A binder to this CARD domain-containing protein from the Microgenomates group has to fit a helical surface where acidic side chains are mixed with hydrophobic, aromatic and basic ones. Covering nonpolar atoms is generally favorable, but taking water away from the charges beside them costs energy unless new polar partners make up for it.

The target sequence, possibly one domain of the protein: MTDKAKAKAIVTLENLRLVESEIFRVASRHGVKSVDELDNLITKGKLSEDKVGEDLFRLDHLISEKDRLEKELKKLSVKKSYAWKSLQDLL

The starting binder, a nanobody (VHH): QWQLVESGGGLVQAGGSLRLSCTASGFAVSKHGMAWYRQTAGNEREWVAFILIEGGTLYAKSVKGRFTISRDNAKNTVYLQMNSLKPEDTAVYYCATLYYSGGPLEPREYWGQGTPVTVSS

Co-folded model of the target and the binder:
Amino acid sequence: MTDKAKAKAIVTLENLRLVESEIFRVASRHGVKSVDELDNLITKGKLSEDKVGEDLFRLDHLISEKDRLEKELKKLSVKKSYAWKSLQDLL
Amino acid sequence: QWQLVESGGGLVQAGGSLRLSCTASGFAVSKHGMAWYRQTAGNEREWVAFILIEGGTLYAKSVKGRFTISRDNAKNTVYLQMNSLKPEDTAVYYCATLYYSGGPLEPREYWGQGTPVTVSS
Repeated sequence: MTDKAKAKAIVTLENLRLVESEIFRVASRHGVKSVDELDNLITKGKLSEDKVGEDLFRLDHLISEKDRLEKELKKLSVKKSYAWKSLQDLL
Repeated sequence: QWQLVESGGGLVQAGGSLRLSCTASGFAVSKHGMAWYRQTAGNEREWVAFILIEGGTLYAKSVKGRFTISRDNAKNTVYLQMNSLKPEDTAVYYCATLYYSGGPLEPREYWGQGTPVTVSS
């Protein structure tokens, strides 16, 4: 892997970590840990659609961004756990 | 370079119908969630309808059953069909989307310039 490819993989992994953290943070506003749990609360009628709709809109975009970053890592032939372990070795 | 342009606003009598259009450039509406918001003078913008990336739709309680959001991917256009209009639907209507390219903590918001709708009694 070239130095440019390594740098791109590190940035992609960091962005993926931040996206996953933001997904968790948005879901936590509704007392849940995932989009699936949020969706279930809406289906059960326990959640106001008016308040949750904007968070669902945001989560939809965040999940799309997460999928894009995961595909980018696959393109670079980088396993998420391998690159994370390499970063930890440098710290 | 991303742009959203709304059209179709105007004056309509209560009980009437109006169809708003939002044409996007610089990105495909099929690959992003799209939103309609509205705003009256002196108030914050309020969401009206969302169409999610996978095609699911969400509506504010005040418009559910009367408004329908849809999109035409070939025309790169999102629509808001507004039926059974009420004077309280009078507002400037905005089309919007989000983009996370610069990082997940601060999404970029893209808004059109708005199209005014007046519903008279």

All structures and binding outcomes here are computed predictions, not laboratory observations. Residues are numbered sequentially along each chain, not by an antibody scheme. Each mutant is made from, and compared with, the best design so far, called the parent.

The predicted effect of L98R on binding is about nil. In the parent, the binder's CDR3 residue L98 lies against target F57 and H61. Arginine gives up that packing and forms a salt bridge with target E54. The new charge pair may roughly repay the lost nonpolar contact, and the parent keeps its leucine.

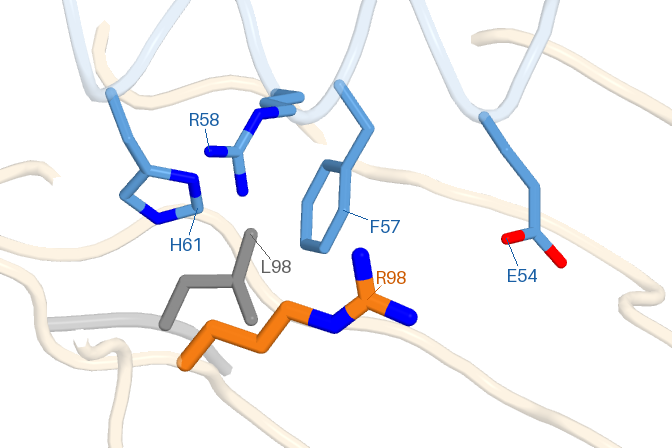
L98R near target E54, F57, R58 and H61, with the old side chain in gray, the new one in orange and target residues in blue. These views use one predicted model apiece and draw its polar contacts as dashes; a bond that most other predictions lack is treated as absent in the text.

G33I is expected to weaken binding greatly. The backbone of G33, in the binder's CDR1, hydrogen-bonds to target H61, whereas the mutant cannot be placed reliably on the target. Glycine lets a backbone come very close to its partner, and a branched side chain probably leaves too little room.

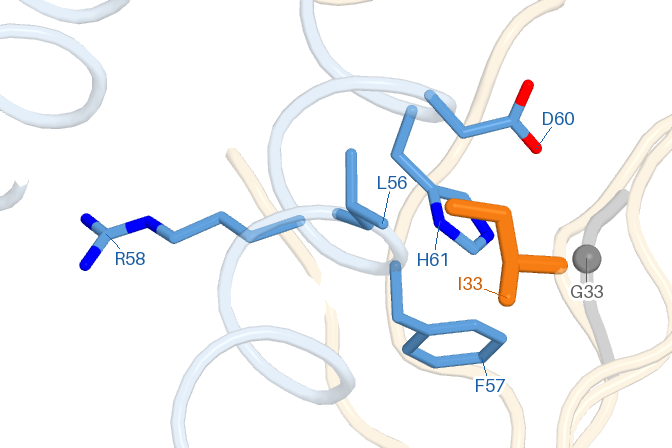
G33I laid onto the parent's pose, with target L56, F57, R58, D60 and H61.

As a result of L52N, much of the predicted affinity is lost. L52, in the binder's CDR2, rests on target F57 and D60; with asparagine, no dependable arrangement of the complex emerges. The two side chains are similar in shape, which suggests that a polar amide is a poor substitute for hydrocarbon beside the phenyl ring.

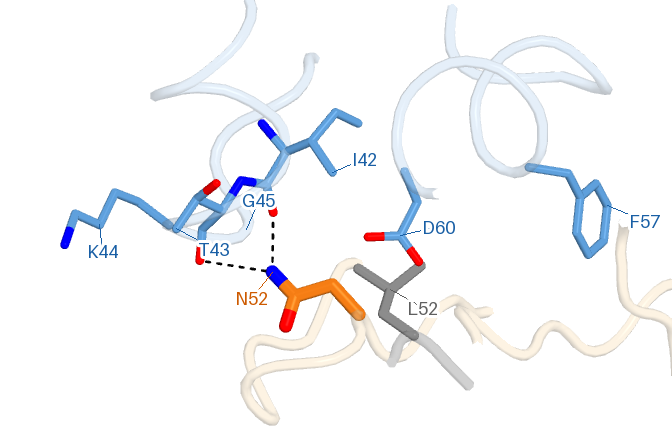
L52N, shown with target I42, T43, K44, G45, F57 and D60.

For F50L, the computed verdict is worse binding. The ring of CDR2 residue F50 covers target G53, E54 and F57, while the placement of the leucine mutant is uncertain. A glycine leaves a flat opening on a helix, and a broad aromatic ring plausibly fills it better than leucine does.

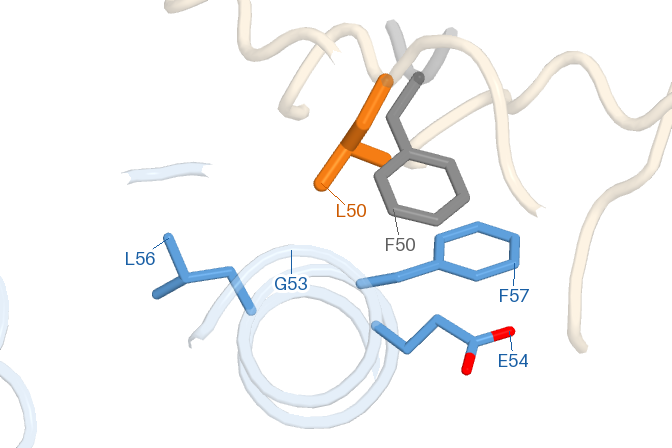
F50L beside target G53, E54, L56 and F57.

With T97L, the binder is predicted to hold the target far less firmly. T97, in CDR3, only grazes target H61, and the mutant has no trustworthy bound structure. Direct contacts do not explain so large a loss, though the bigger side chain may disturb the base of the loop.

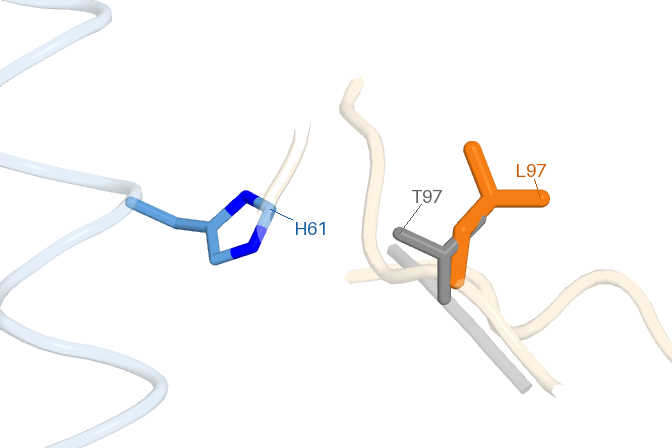
T97L, shown with target H61.

The predicted effect of Y100Q on binding is favorable. In the parent, CDR3 residue Y100 hydrogen-bonds to target R58 and lies against H61, L62 and E65; glutamine keeps only the packing with E65. Elsewhere, binder L58 gains contact with target G53, and binder Y37 loses its hydrogen bond to target E54. The contacts alone do not account for the gain, but a flexible polar side chain may suit these charged surroundings better than a bulky ring. This mutant becomes the parent.

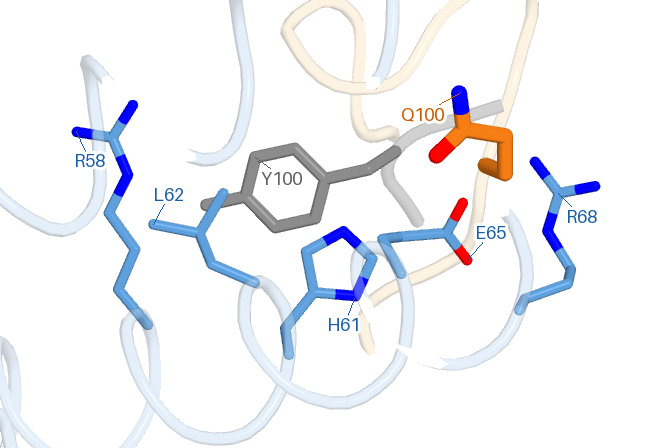
Y100Q among target R58, H61, L62, E65 and R68.

E54Q in the binder is expected to improve binding. This CDR2 glutamate has no consistent contact in the parent, although in the starting design it sits near target D60, another negative charge. Glutamine just brushes D60, so relief of repulsion is a likely reason for the gain. Binder I53 now reaches target S64, and binder Y99 meets target F57 and R58, while binder A35, L98 and Q100 lose their packing with target F57, H61 and E65, respectively. The change is carried forward, making Y100Q+E54Q the parent.

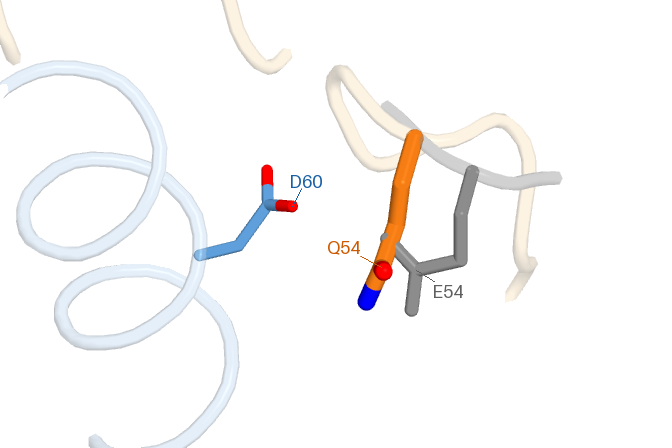
The binder's E54Q change beside target D60.

As a result of Q100Y, predicted affinity falls sharply. Binder Q100 has only a glancing contact with target H61, and the restored tyrosine settles against H61 and L62. However, binder L58 and Y99 come away from target G53 and F57, respectively, and the backbone of binder Y59 loses its hydrogen bond to target E49. The ring seems to win local contact at the expense of the wider fit. Glutamine thus outranks tyrosine here with or without E54Q.

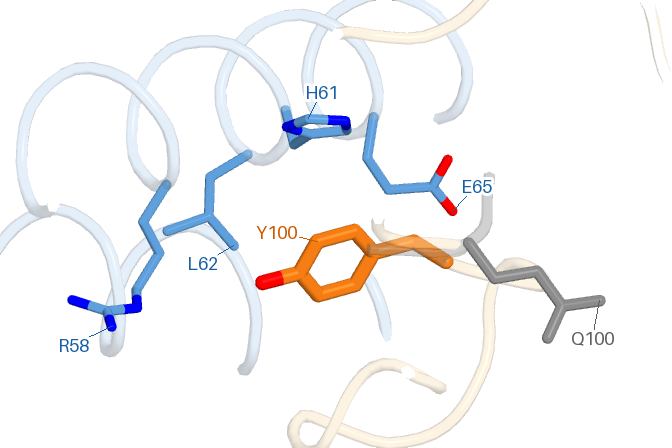
Q100Y with target R58, H61, L62 and E65.

The computed verdict on S101N is worse binding. The serine, in CDR3, hydrogen-bonds to target E65, whereas asparagine finds no lasting partner. Binder I53 also leaves target S64 and binder L105 leaves target V19, although binder A35 regains target F57. Both side chains can donate a hydrogen bond, so the shorter reach of the hydroxyl may be what suits this carboxylate.

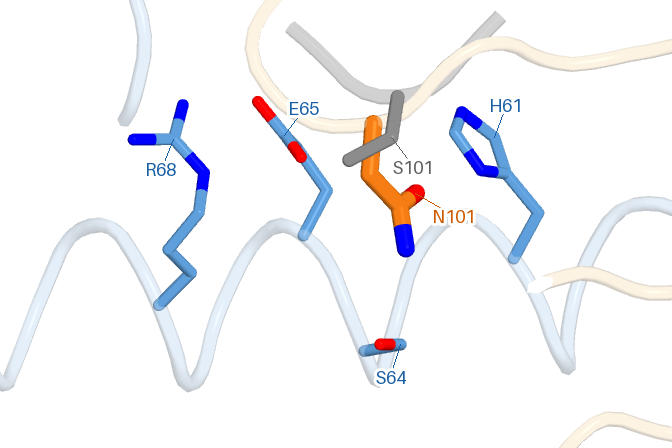
S101N near target H61, S64, E65 and R68.

With G33I, now made in the Y100Q+E54Q parent, the binder is predicted to grip the target much less firmly. Here G33 merely skims target F57, yet isoleucine again leaves the complex without a reliable geometry. The same result in both backgrounds suggests that this position needs the small size or backbone freedom of glycine.

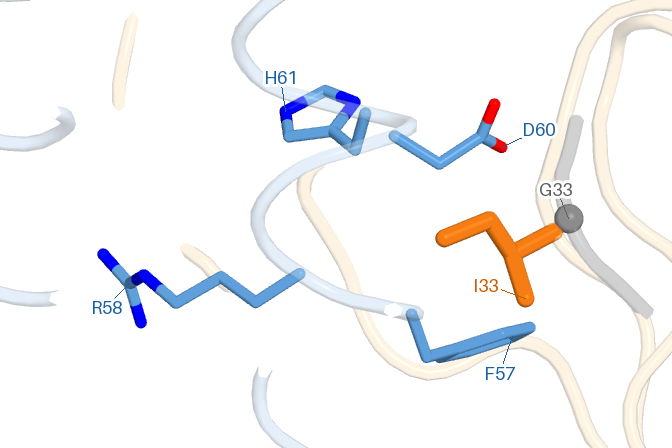
G33I overlaid on the Y100Q+E54Q parent's pose, with target F57, R58, D60 and H61.

The modelled effect of A35R on binding is strongly unfavorable. The CDR1 alanine makes only light contact with target F57; arginine packs against that ring and forms a salt bridge with target E54. Binder L52, L98 and L105 gain contacts too, but framework residue W47 loses its packing with target D50 and G53, as binder K61 does with D50. The long side chain may wedge the framework away from the helix, a cost that the salt bridge apparently cannot cover.

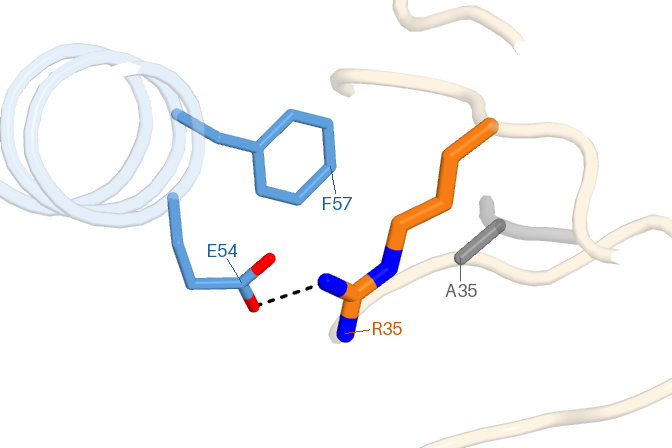
A35R beside target E54 and F57.

G102Q is expected to weaken binding. The backbone of this CDR3 glycine hydrogen-bonds to target E65, which glutamine scarcely reaches. Backbone hydrogen bonds from binder L105 to target R58 and from binder K61 to target D50 also disappear. Glycine probably permits a turn that presents the main chain of the loop to the target.

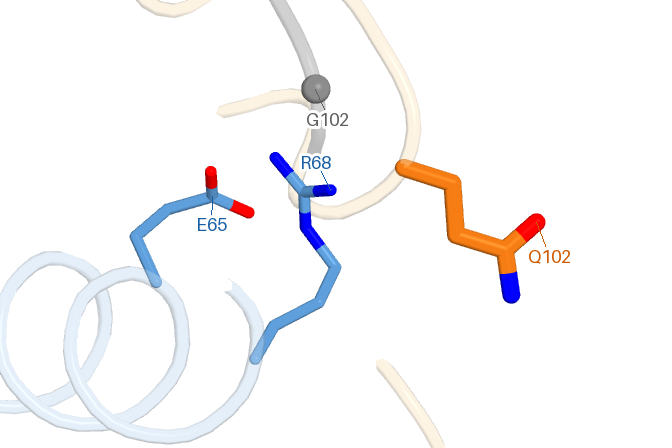
G102Q near target E65 and R68.

As a result of Y99F, predicted affinity is lost. Y99, in CDR3, lies across target F57, R58 and H61, but phenylalanine retains only a faint contact with H61. Binder Q100 gains a hydrogen bond to target H61, while binder S101 and G102 lose theirs to target E65. Since only a hydroxyl is removed, that group may help to position the ring and the loop, although it has no evident hydrogen-bond partner on the target.

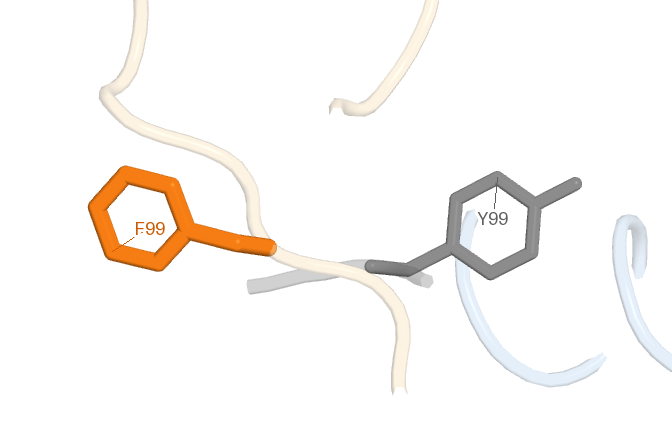
Y99F, with the parent laid onto the mutant's pose and no target residue near enough to be drawn.

For Y59V, the verdict is poorer predicted binding. CDR2 residue Y59 hydrogen-bonds to target E49 through its backbone, and valine is left only marginally in touch with E49. Nearby, binder L58 and K61 lose their packing with target G53 and D50, respectively. Valine has the same backbone groups, so the effect is probably indirect, through a shift in this strand.

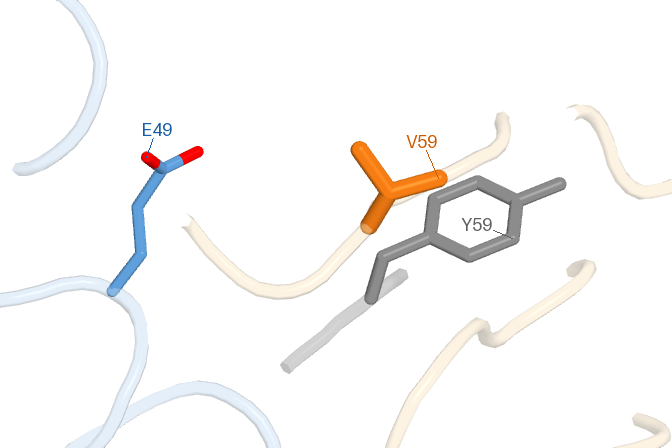
Y59V beside target E49.

With Y99P, the modelled binder holds the target far less firmly. Proline makes a backbone hydrogen bond to target H61 but forfeits the tyrosine's packing across F57, R58 and H61. As with phenylalanine, binder S101 and G102 let go of target E65. Both replacements appear to unseat the loop, and proline may cost more because it also removes the aromatic ring and restricts the backbone.

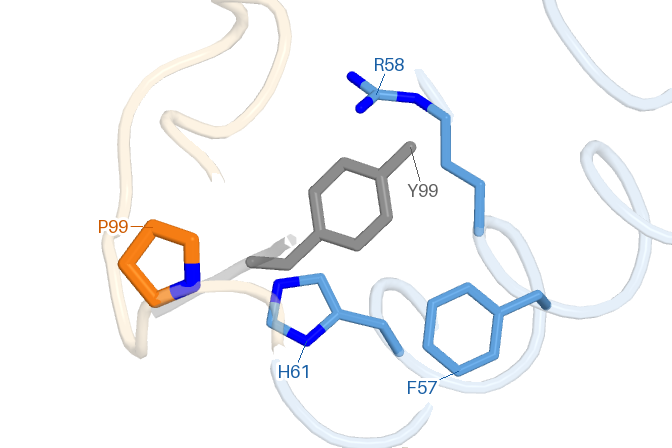
Y99P with target F57, R58 and H61.

The predicted effect of L58Y on binding is highly unfavorable. The CDR2 leucine fits against target E49, G53 and L56. Tyrosine keeps E49 and L56, leaves G53, and reaches out to touch target I42 and hydrogen-bond to D39. Binder W47 and K64 gain packing with target E49, but binder Y99 loses target F57 and R58, and binder I53 loses target S64. The larger ring may tilt the binder toward the edge of the site and away from its center.

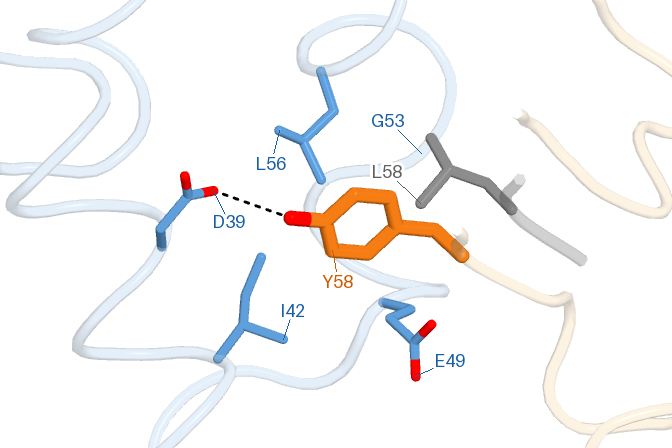
L58Y among target D39, I42, E49, G53 and L56.

The best design of the series is Y100Q+E54Q, which ranks far above the start in predicted binding. Its interface is modelled with moderate confidence.

Its sequence: QWQLVESGGGLVQAGGSLRLSCTASGFAVSKHGMAWYRQTAGNEREWVAFILIQGGTLYAKSVKGRFTISRDNAKNTVYLQMNSLKPEDTAVYYCATLYQSGGPLEPREYWGQGTPVTVSS

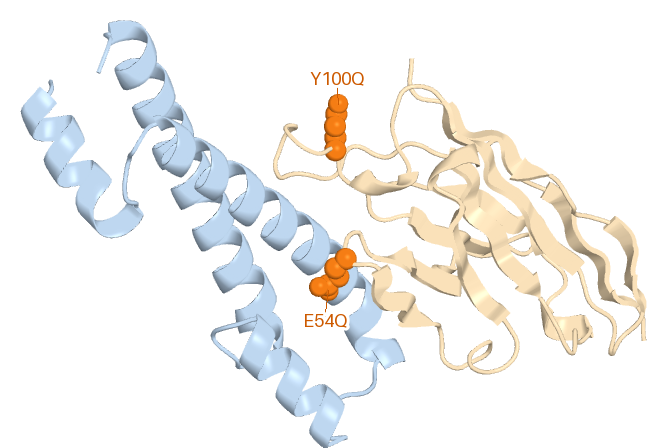
The whole final complex, with the target in pale blue, the binder in pale orange and the side chains changed by Y100Q+E54Q as orange spheres.

The predictions favor a binder that lays nonpolar side chains over target G53, L56 and F57: aromatic W47 and F50, and aliphatic L52, L58 and L98, although arginine does about as well at position 98. Binder I53 extends this surface to target D60 and S64. Binder position 99 does best with tyrosine, spanning target F57, R58 and H61.

Around that patch, the favored design gives the target's acidic groups polar partners. Binder Y37 meets target E54, binder K64 and the Y59 backbone meet target E49, and the backbones of binder K61 and I53 meet target D50 and D60. In CDR3, the small residues S101 and G102 hold target E65, while L105 covers target L18 and V19 and bonds through its backbone to R58. Neutral glutamine is preferred at binder positions 54 and 100, even though neither makes much contact.

On the binder, the predictions argue against a negative charge at 54, tyrosine at 100, a polar amide at 52, loss of the ring at 50 or 59, and added bulk at 33, 35, 58, 97, 101 or 102. A new salt bridge or hydrogen bond is not enough to improve predicted binding in these mutants when contacts elsewhere on the helix give way.